# Mutations in a minibinder against BetI

The target is the HTH-type transcriptional regulator BetI from Alphaproteobacteria.

Target sequence: MGRPSLKDQRRLDLIRACIQSIHEDGPEGASLARIAGRANLTAGIVGHYFADKAELMEATMRFLGRELGRETAQRLSAAATPRERVLAVIDANLSPEQFRPDTSAVWLAFWGRVNHSPRLGHLQRINTARLHSNLRHALRQALPGQDDAVRRITLGLSTLIDGLWLRAALDNGGIDPAETRALAAHYLSTALREAEAEERPAVAQERAPNSDRESVHD

Starting binder sequence: MNKVFEEAKKIIEEYLKENPKSSKAKHYLLFALFLIKYEDDFSELEIFYYEKTLKDFAKELEEDKKK

Predicted structure:
Amino acid sequence: MGRPSLKDQRRLDLIRACIQSIHEDGPEGASLARIAGRANLTAGIVGHYFADKAELMEATMRFLGRELGRETAQRLSAAATPRERVLAVIDANLSPEQFRPDTSAVWLAFWGRVNHSPRLGHLQRINTARLHSNLRHALRQALPGQDDAVRRITLGLSTLIDGLWLRAALDNGGIDPAETRALAAHYLSTALREAEAEERPAVAQERAPNSDRESVHD
Amino acid sequence: MNKVFEEAKKIIEEYLKENPKSSKAKHYLLFALFLIKYEDDFSELEIFYYEKTLKDFAKELEEDKKK
Repeated sequence: MGRPSLKDQRRLDLIRACIQSIHEDGPEGASLARIAGRANLTAGIVGHYFADKAELMEATMRFLGRELGRETAQRLSAAATPRERVLAVIDANLSPEQFRPDTSAVWLAFWGRVNHSPRLGHLQRINTARLHSNLRHALRQALPGQDDAVRRITLGLSTLIDGLWLRAALDNGGIDPAETRALAAHYLSTALREAEAEERPAVAQERAPNSDRESVHD
Repeated sequence: MNKVFEEAKKIIEEYLKENPKSSKAKHYLLFALFLIKYEDDFSELEIFYYEKTLKDFAKELEEDKKK
């Protein structure tokens, strides 16, 4: 991969202007003309980079997803244990960066549109798959041989992360952004303790025909 | 196309031919397939982290074969 070209830099400038415009003008008020103006470009020049606003919105959401992925990987790289890797995913998804007013405005606008846009729906599937895969992998390391618990905790935690973010990102949503990570971490600790207690007895593992996973009822 | 992802997938697939009931190796394969499918949507730092992860999976399975 080479250095960013002028074309790549201008695409990035337009993406950043799109984020700013959605935040300041609202998603309906973020016209291509306003976005171009914020990037110090004419609306006519924007057409060299994006066919329409829908394409720019898709590029903007792809950029935000990649930035979240990058932060997640940075935190995962610093984690030393499976539990710390799950916490890394939590902390990235509920980081102060994810609660910046401009970032939040774009994610809220995105979620309001995913059911009416196949392109945005596809991006949401990628975002969900990334989150689930990161969680599932870390949880499998924390709960070896407990596939059903890993599946349930992955779904519960990913859902809780999204719900905590949504409630904290909305004005008067009832949750302080600063509290979201601790709430998710508490859920994780409780869920891991319960799953470990169900599969822990070393004597039961030696005497049972390696069937403690079956008793979890997958 | 990421050569590390593809090489790790091949090693995992070879292990599964000899060990088709290995739950661990099946999950490693699913992870590798996910990474290959969505490679273009990952940041460079994510790619670096996942390359390391898949190399570790492949190394683990190759060591298991020696036993």

All structures and binding outcomes described here are computed predictions, not measurements.

## F34H + E46R

Binder F34, in helix 2, rests against target A129, R130 and S133. Binder E46, in helix 3, lies against target G69, A73 and R130, forming a salt bridge with the arginine. What does F34H + E46R do?

Result: The pair is predicted to be strongly deleterious, and no reliable binding pose emerges. Arginine probably repels target R130, while histidine offers less nonpolar surface than phenylalanine, but their effects cannot be separated.

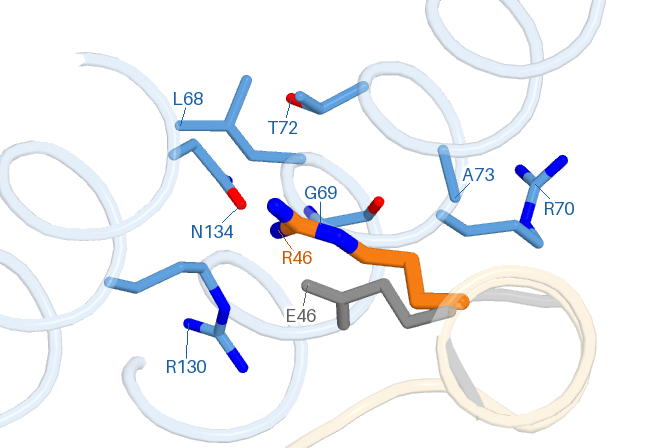
E46R overlaid on the parent pose near target G69, A73 and R130, with the old side chain gray, the new one orange and target residues blue. Each close-up shows one of several predicted models, with close polar atoms joined by dashes; the discussion ignores those that don't recur across predictions.

## Y38L

Binder Y38, in helix 2, leans on target I126. How does leucine fare in its place?

Result: Y38L underperforms the parent sequence in silico. Leucine only grazes I126, suggesting that it is too short to pack well here, although its nonpolar chemistry suits an isoleucine partner.

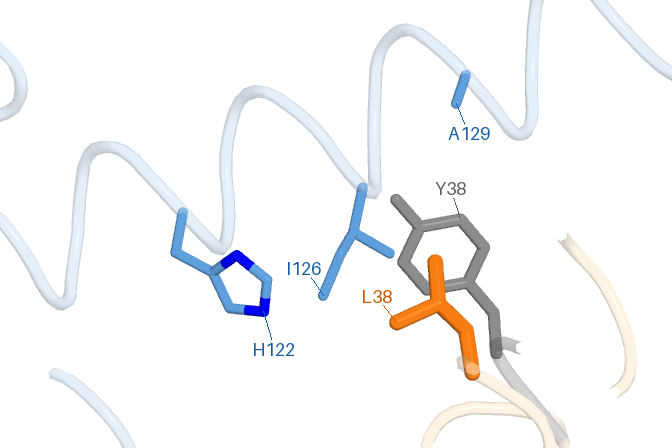
Y38L beside target H122, I126 and A129.

## Y49E + F57M

In helix 3, binder Y49 lies against target L76 and S77, and binder F57 against target H137. What happens when Y49E + F57M replaces both rings?

Result: The combination is predicted to be deleterious, and its placement on the target is uncertain. A charged glutamate may be a poor neighbour for nonpolar L76, though F57M could also contribute.

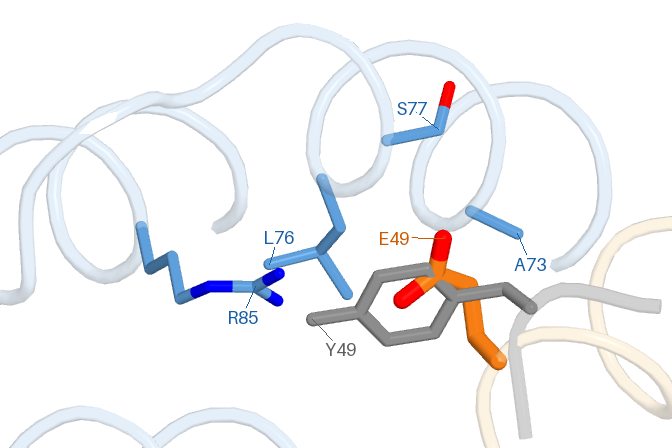
Y49E with target A73, L76, S77 and R85.

## Y38L + D41R

Binder Y38 and D41, both in helix 2, touch target I126. D41 also makes a salt bridge with target R62 and a backbone hydrogen bond to target R130. How does Y38L + D41R compare with the parent sequence?

Result: It underperforms by a wide margin in silico and has no dependable pose. Y38L alone costs less, so D41R appears to add to the damage, plausibly by putting a positive charge among the target's arginines.

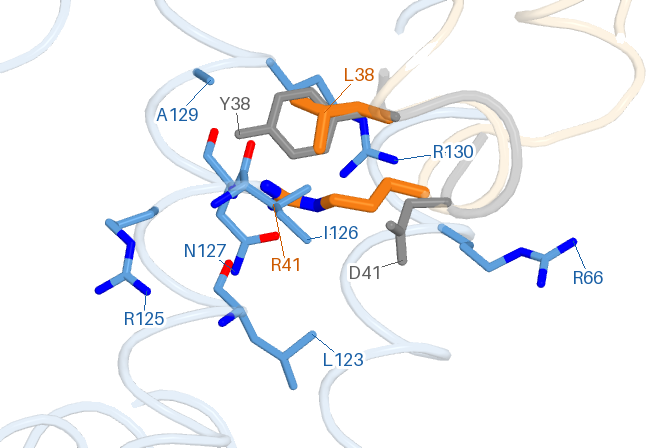
D41R and Y38L overlaid on the parent pose near target R66, I126 and R130.

## Y49L

Y49L exchanges the binder tyrosine that meets target L76 and S77 for a smaller, nonpolar side chain. What is the effect?

Result: This mutation is predicted to be highly deleterious, leaving the binding geometry unresolved. Hydrophobicity alone seems insufficient here, perhaps because leucine lacks the reach and flat face of tyrosine.

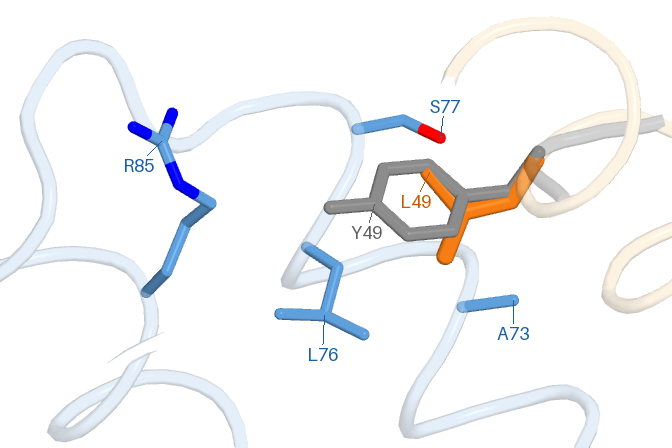
Y49L laid onto the parent pose beside target L76 and S77.

## F31A + Y49T

Binder F31, in helix 2, sits against target S133 and H137, while binder Y49 covers target L76 and S77. What follows from F31A + Y49T?

Result: The variant greatly underperforms in silico and cannot be placed reliably. Both replacements are much smaller and may leave gaps at the interface, but the cost of each is unknown.

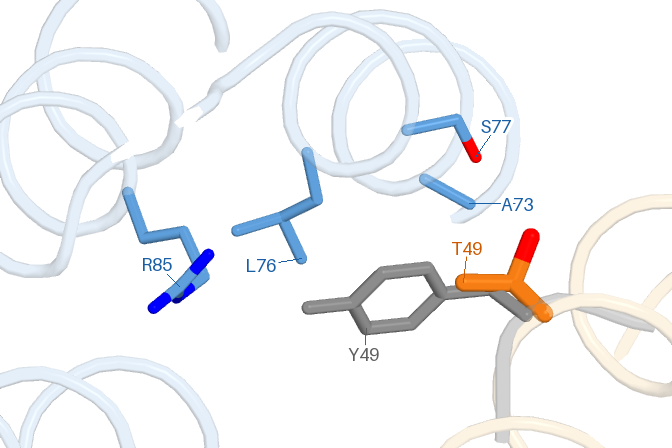
Y49T overlaid on the parent pose near target A73, L76 and S77.

## E46I

Binder E46 lies over target G69 and A73 and pairs with target R130. How does the site respond to nonpolar isoleucine?

Result: E46I is predicted to be strongly deleterious, with no trustworthy pose. Isoleucine might suit an alanine neighbour, but it cannot form the salt bridge to R130, a likely reason for the decline.

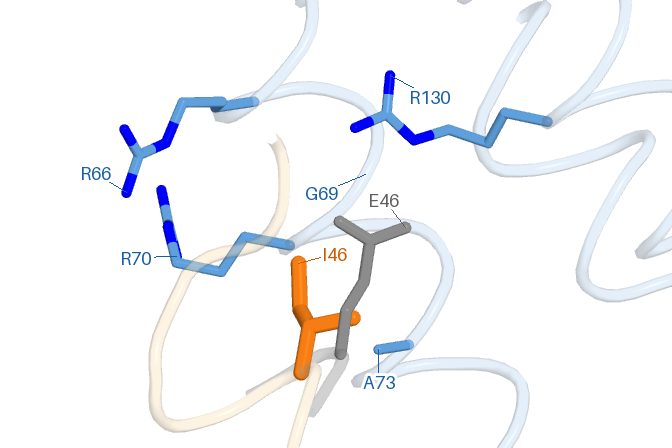
E46I laid onto the parent pose among target G69, R70, A73 and R130.

## F42Q + Y49L

Binder F42, in the loop between helices 2 and 3, rests on target R130, and binder Y49 on target L76 and S77. What does F42Q + Y49L bring?

Result: In silico, the pair substantially underperforms the parent sequence, and its contacts are uncertain. Y49L is already very costly alone, so this says little about glutamine at position 42.

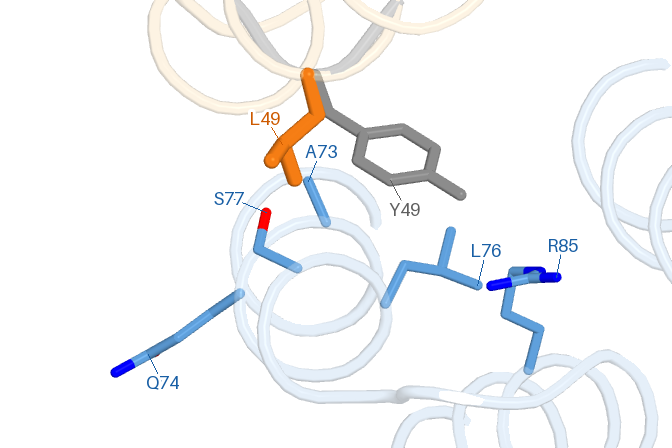
Y49L overlaid on the parent pose near target Q74, L76 and S77.

## Y49F

Y49F keeps the binder ring that lies against target L76 and S77 and removes its hydroxyl. Does that group matter?

Result: The mutation is predicted to be deleterious, though less so than Y49L, and its pose is also unreliable. The ring may preserve part of tyrosine's role. The parent sequence shows no hydrogen bond from Y49 to the target, so its contacts do not explain the hydroxyl's value.

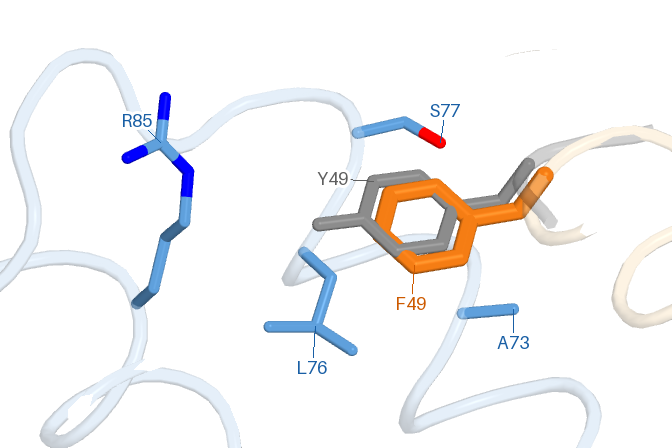
Y49F with target A73, L76, S77 and R85.

## F42D + Y49V

F42D + Y49V puts an acid where binder F42 meets target R130, and valine where binder Y49 meets target L76 and S77. How does it perform?

Result: It underperforms heavily in silico, without a well-defined pose. Any attraction between aspartate and R130 apparently fails to offset the removal of both rings, although neither mutation can be singled out.

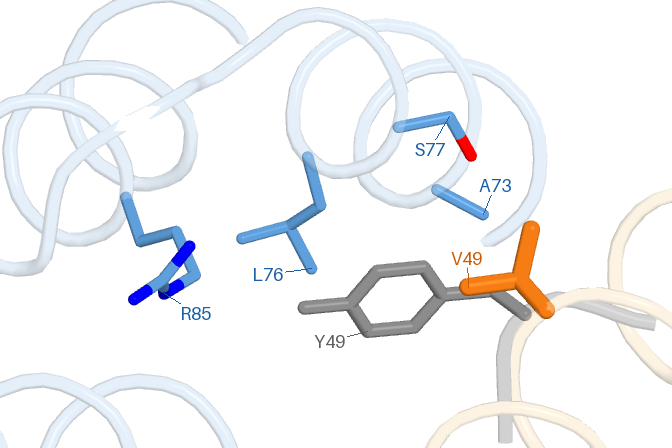
Y49V laid onto the parent pose beside target L76 and S77.

## F42V

The ring of binder F42 lies against target R130. What happens with valine at this loop position?

Result: F42V is predicted to be highly deleterious, and the arrangement of the complex is uncertain. An aromatic face can interact favorably with arginine's flat, positively charged end, and valine probably cannot replace that contact.

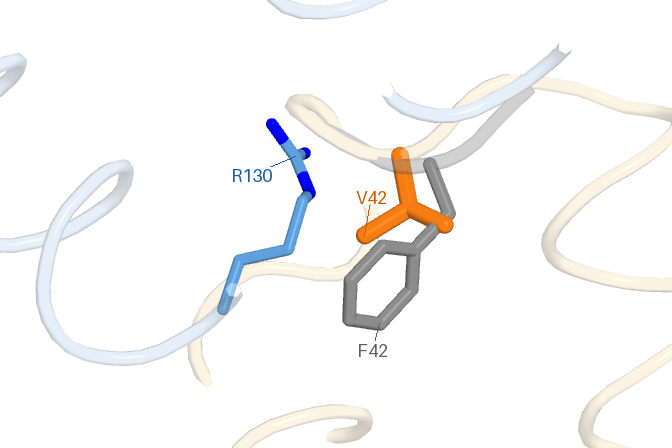
F42V next to target R130.

## E46Q

Binder E46 touches target G69 and A73 and forms a salt bridge with target R130. How does glutamine, similar in shape but uncharged, compare?

Result: E46Q underperforms sharply in silico and yields no reliable pose. Because the shape hardly changes, this points to the negative charge as the important feature, consistent with the isoleucine and arginine variants.

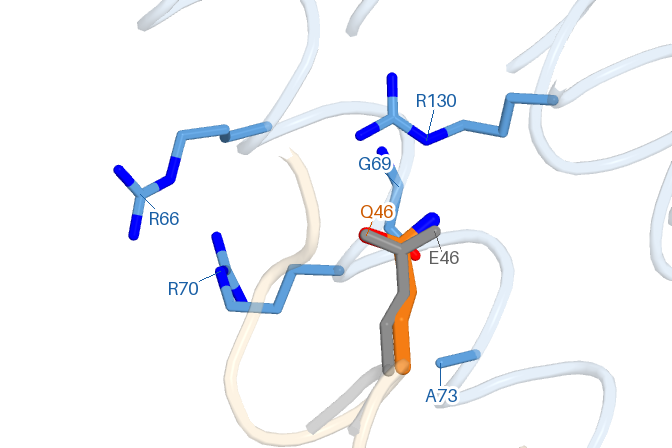
E46Q overlaid on the parent pose near target G69, A73 and R130.

## Y49I

Y49I places a branched, nonpolar side chain where binder Y49 contacts target L76 and S77. What is the outcome?

Result: The change is predicted to be strongly deleterious, and the new contacts cannot be assigned. Like leucine, isoleucine may cover this patch poorly. Its branch near the backbone also tends to suit a helix less well than leucine's shape does.

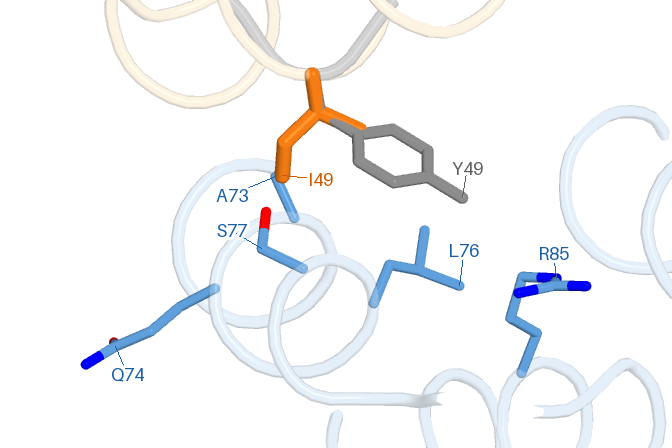
Y49I laid onto the parent pose near target Q74, L76 and S77.

## D41E

Binder D41 pairs with target R62, touches target I126 and makes a backbone hydrogen bond to target R130. What happens when D41E lengthens the side chain by one carbon?

Result: D41E outperforms in silico and is carried forward in the new parent sequence. Glutamate keeps those interactions, adds packing against R62 and gains a backbone hydrogen bond to target R66. Binder Y38 now also touches target H122. The extra reach probably lets the same charge settle more comfortably among the arginines.

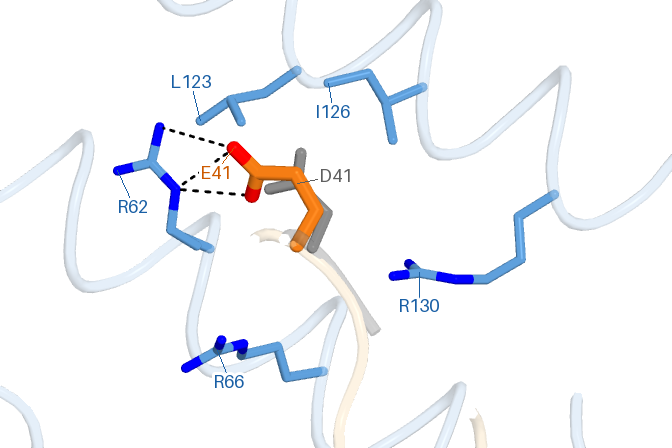
D41E with target R62, R66, I126 and R130.

## E46W

Binder E46 sits against target G69 and A73, its charge paired with target R130. What does the large ring of tryptophan do here?

Result: E46W is predicted to be severely deleterious relative to the parent sequence, with no dependable pose. As with the other replacements here, the negative charge is gone, and the added bulk may also crowd the target helix.

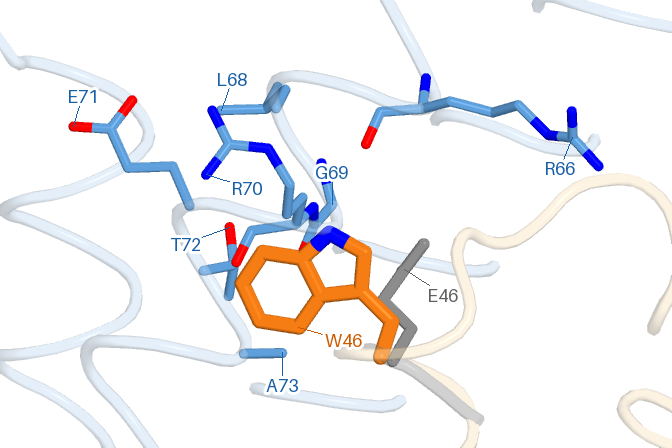
E46W overlaid on the parent pose beside target G69, R70 and A73.

## F42I

Binder F42 leans on target R130. How does isoleucine, a carbon larger than valine, fare in that role?

Result: F42I underperforms the parent sequence by a large margin in silico, and its pose is uncertain. Together with F42V, it suggests that a branched aliphatic side chain is a poor substitute for a ring against this arginine.

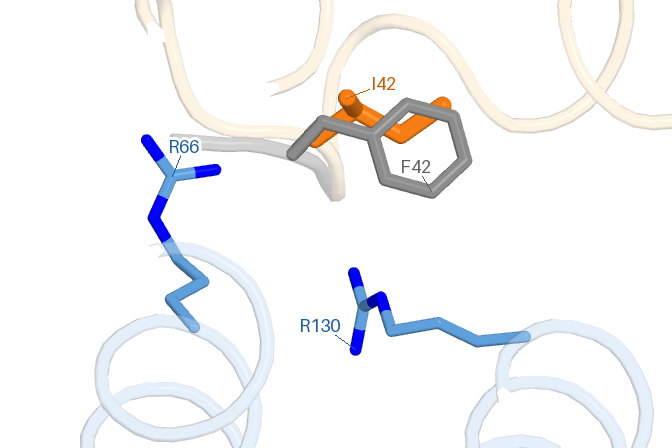
F42I near target R66 and R130.

## F48K + F57D

In helix 3, binder F48 has no consistent contact with the target, while binder F57 rests on target H137. What happens when F48K + F57D makes both positions charged?

Result: The pair is predicted to be strongly beneficial, and both mutations join D41E in the parent sequence. D57 still lies against H137 and now hydrogen bonds to it, while K48 makes no lasting target contact. Binder Y28 gains contact with H137, and binder H27 trades a hydrogen bond to target R140 for one to target D147. Binder Y38 loses its contact with target H122.

Aspartate plausibly suits histidine because it can accept a hydrogen bond from the ring, and lysine may suit a position outside the interface better than phenylalanine does. Neither mutation is tested alone, so the credit belongs to the pair.

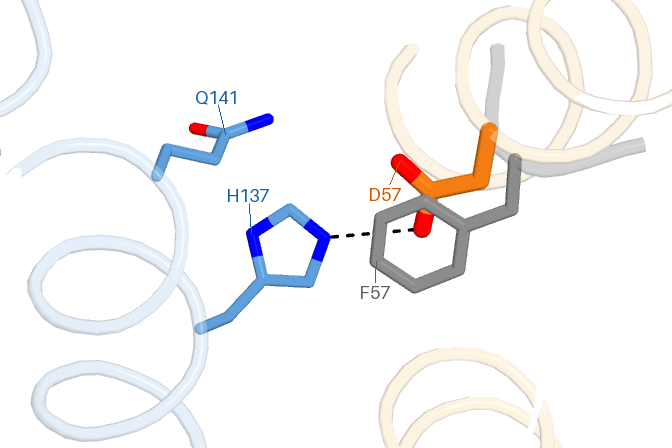
F57D beside target H137 and Q141.

## H27Y + E46T

Binder H27, in helix 2, touches target R136 and R140 and hydrogen bonds to target D147. Binder E46 meets target G69 and A73 and pairs with target R130. What is the effect of H27Y + E46T?

Result: The variant greatly underperforms the parent sequence in silico and has no reliable pose. Losing the charge at position 46 could account for this, as in earlier variants, so the effect of H27Y remains unknown.

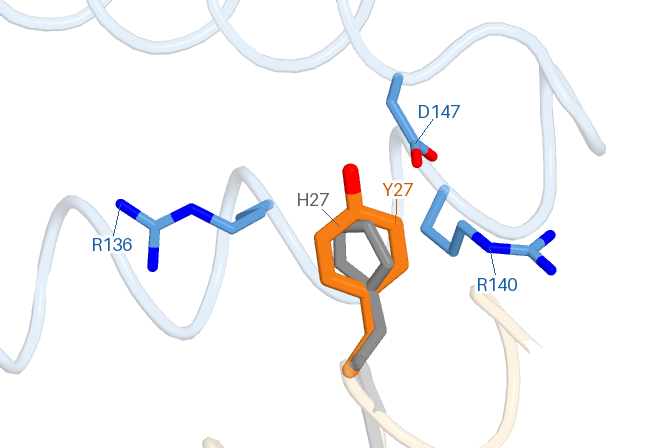
H27Y overlaid on the parent pose near target R136, R140 and D147.

## The resulting design

The best design in silico carries D41E + F48K + F57D. It far outperforms the starting sequence in these predictions, and its interface is modelled with confidence.

Final binder sequence: MNKVFEEAKKIIEEYLKENPKSSKAKHYLLFALFLIKYEDEFSELEIKYYEKTLKDDAKELEEDKKK

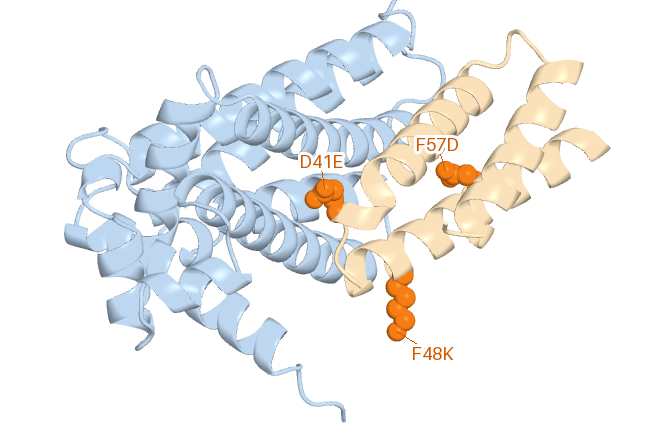
The whole final complex, with the target pale blue, the binder pale orange and the side chains changed by D41E + F48K + F57D as orange spheres.

## What BetI wants from a binder

The predictions favor acidic side chains facing the target's arginines. Binder E46 pairs with target R130, and even glutamine is a poor substitute. At binder position 41, beside target R62, glutamate is preferred to aspartate.

They also favor aromatic rings at particular binder positions: F42 against target R130, Y49 against target L76 and S77, and Y38 against target I126. Binder F31 and F34 pack along the target helix around S133, but they are changed only alongside other mutations, so their individual importance is less certain.

Around target H137, the favored design combines packing from binder Y28, F31 and T53 with a hydrogen bond from binder D57, whose predicted benefit is seen only together with K48. Further hydrogen bonds link binder S23 and H27 to target D147, and binder Y50 to target N134, though no variant isolates their value.

The predictions argue against removing the charge at binder position 46, placing a positive charge at 41, or trading the rings at 38, 42 and 49 for branched aliphatic side chains.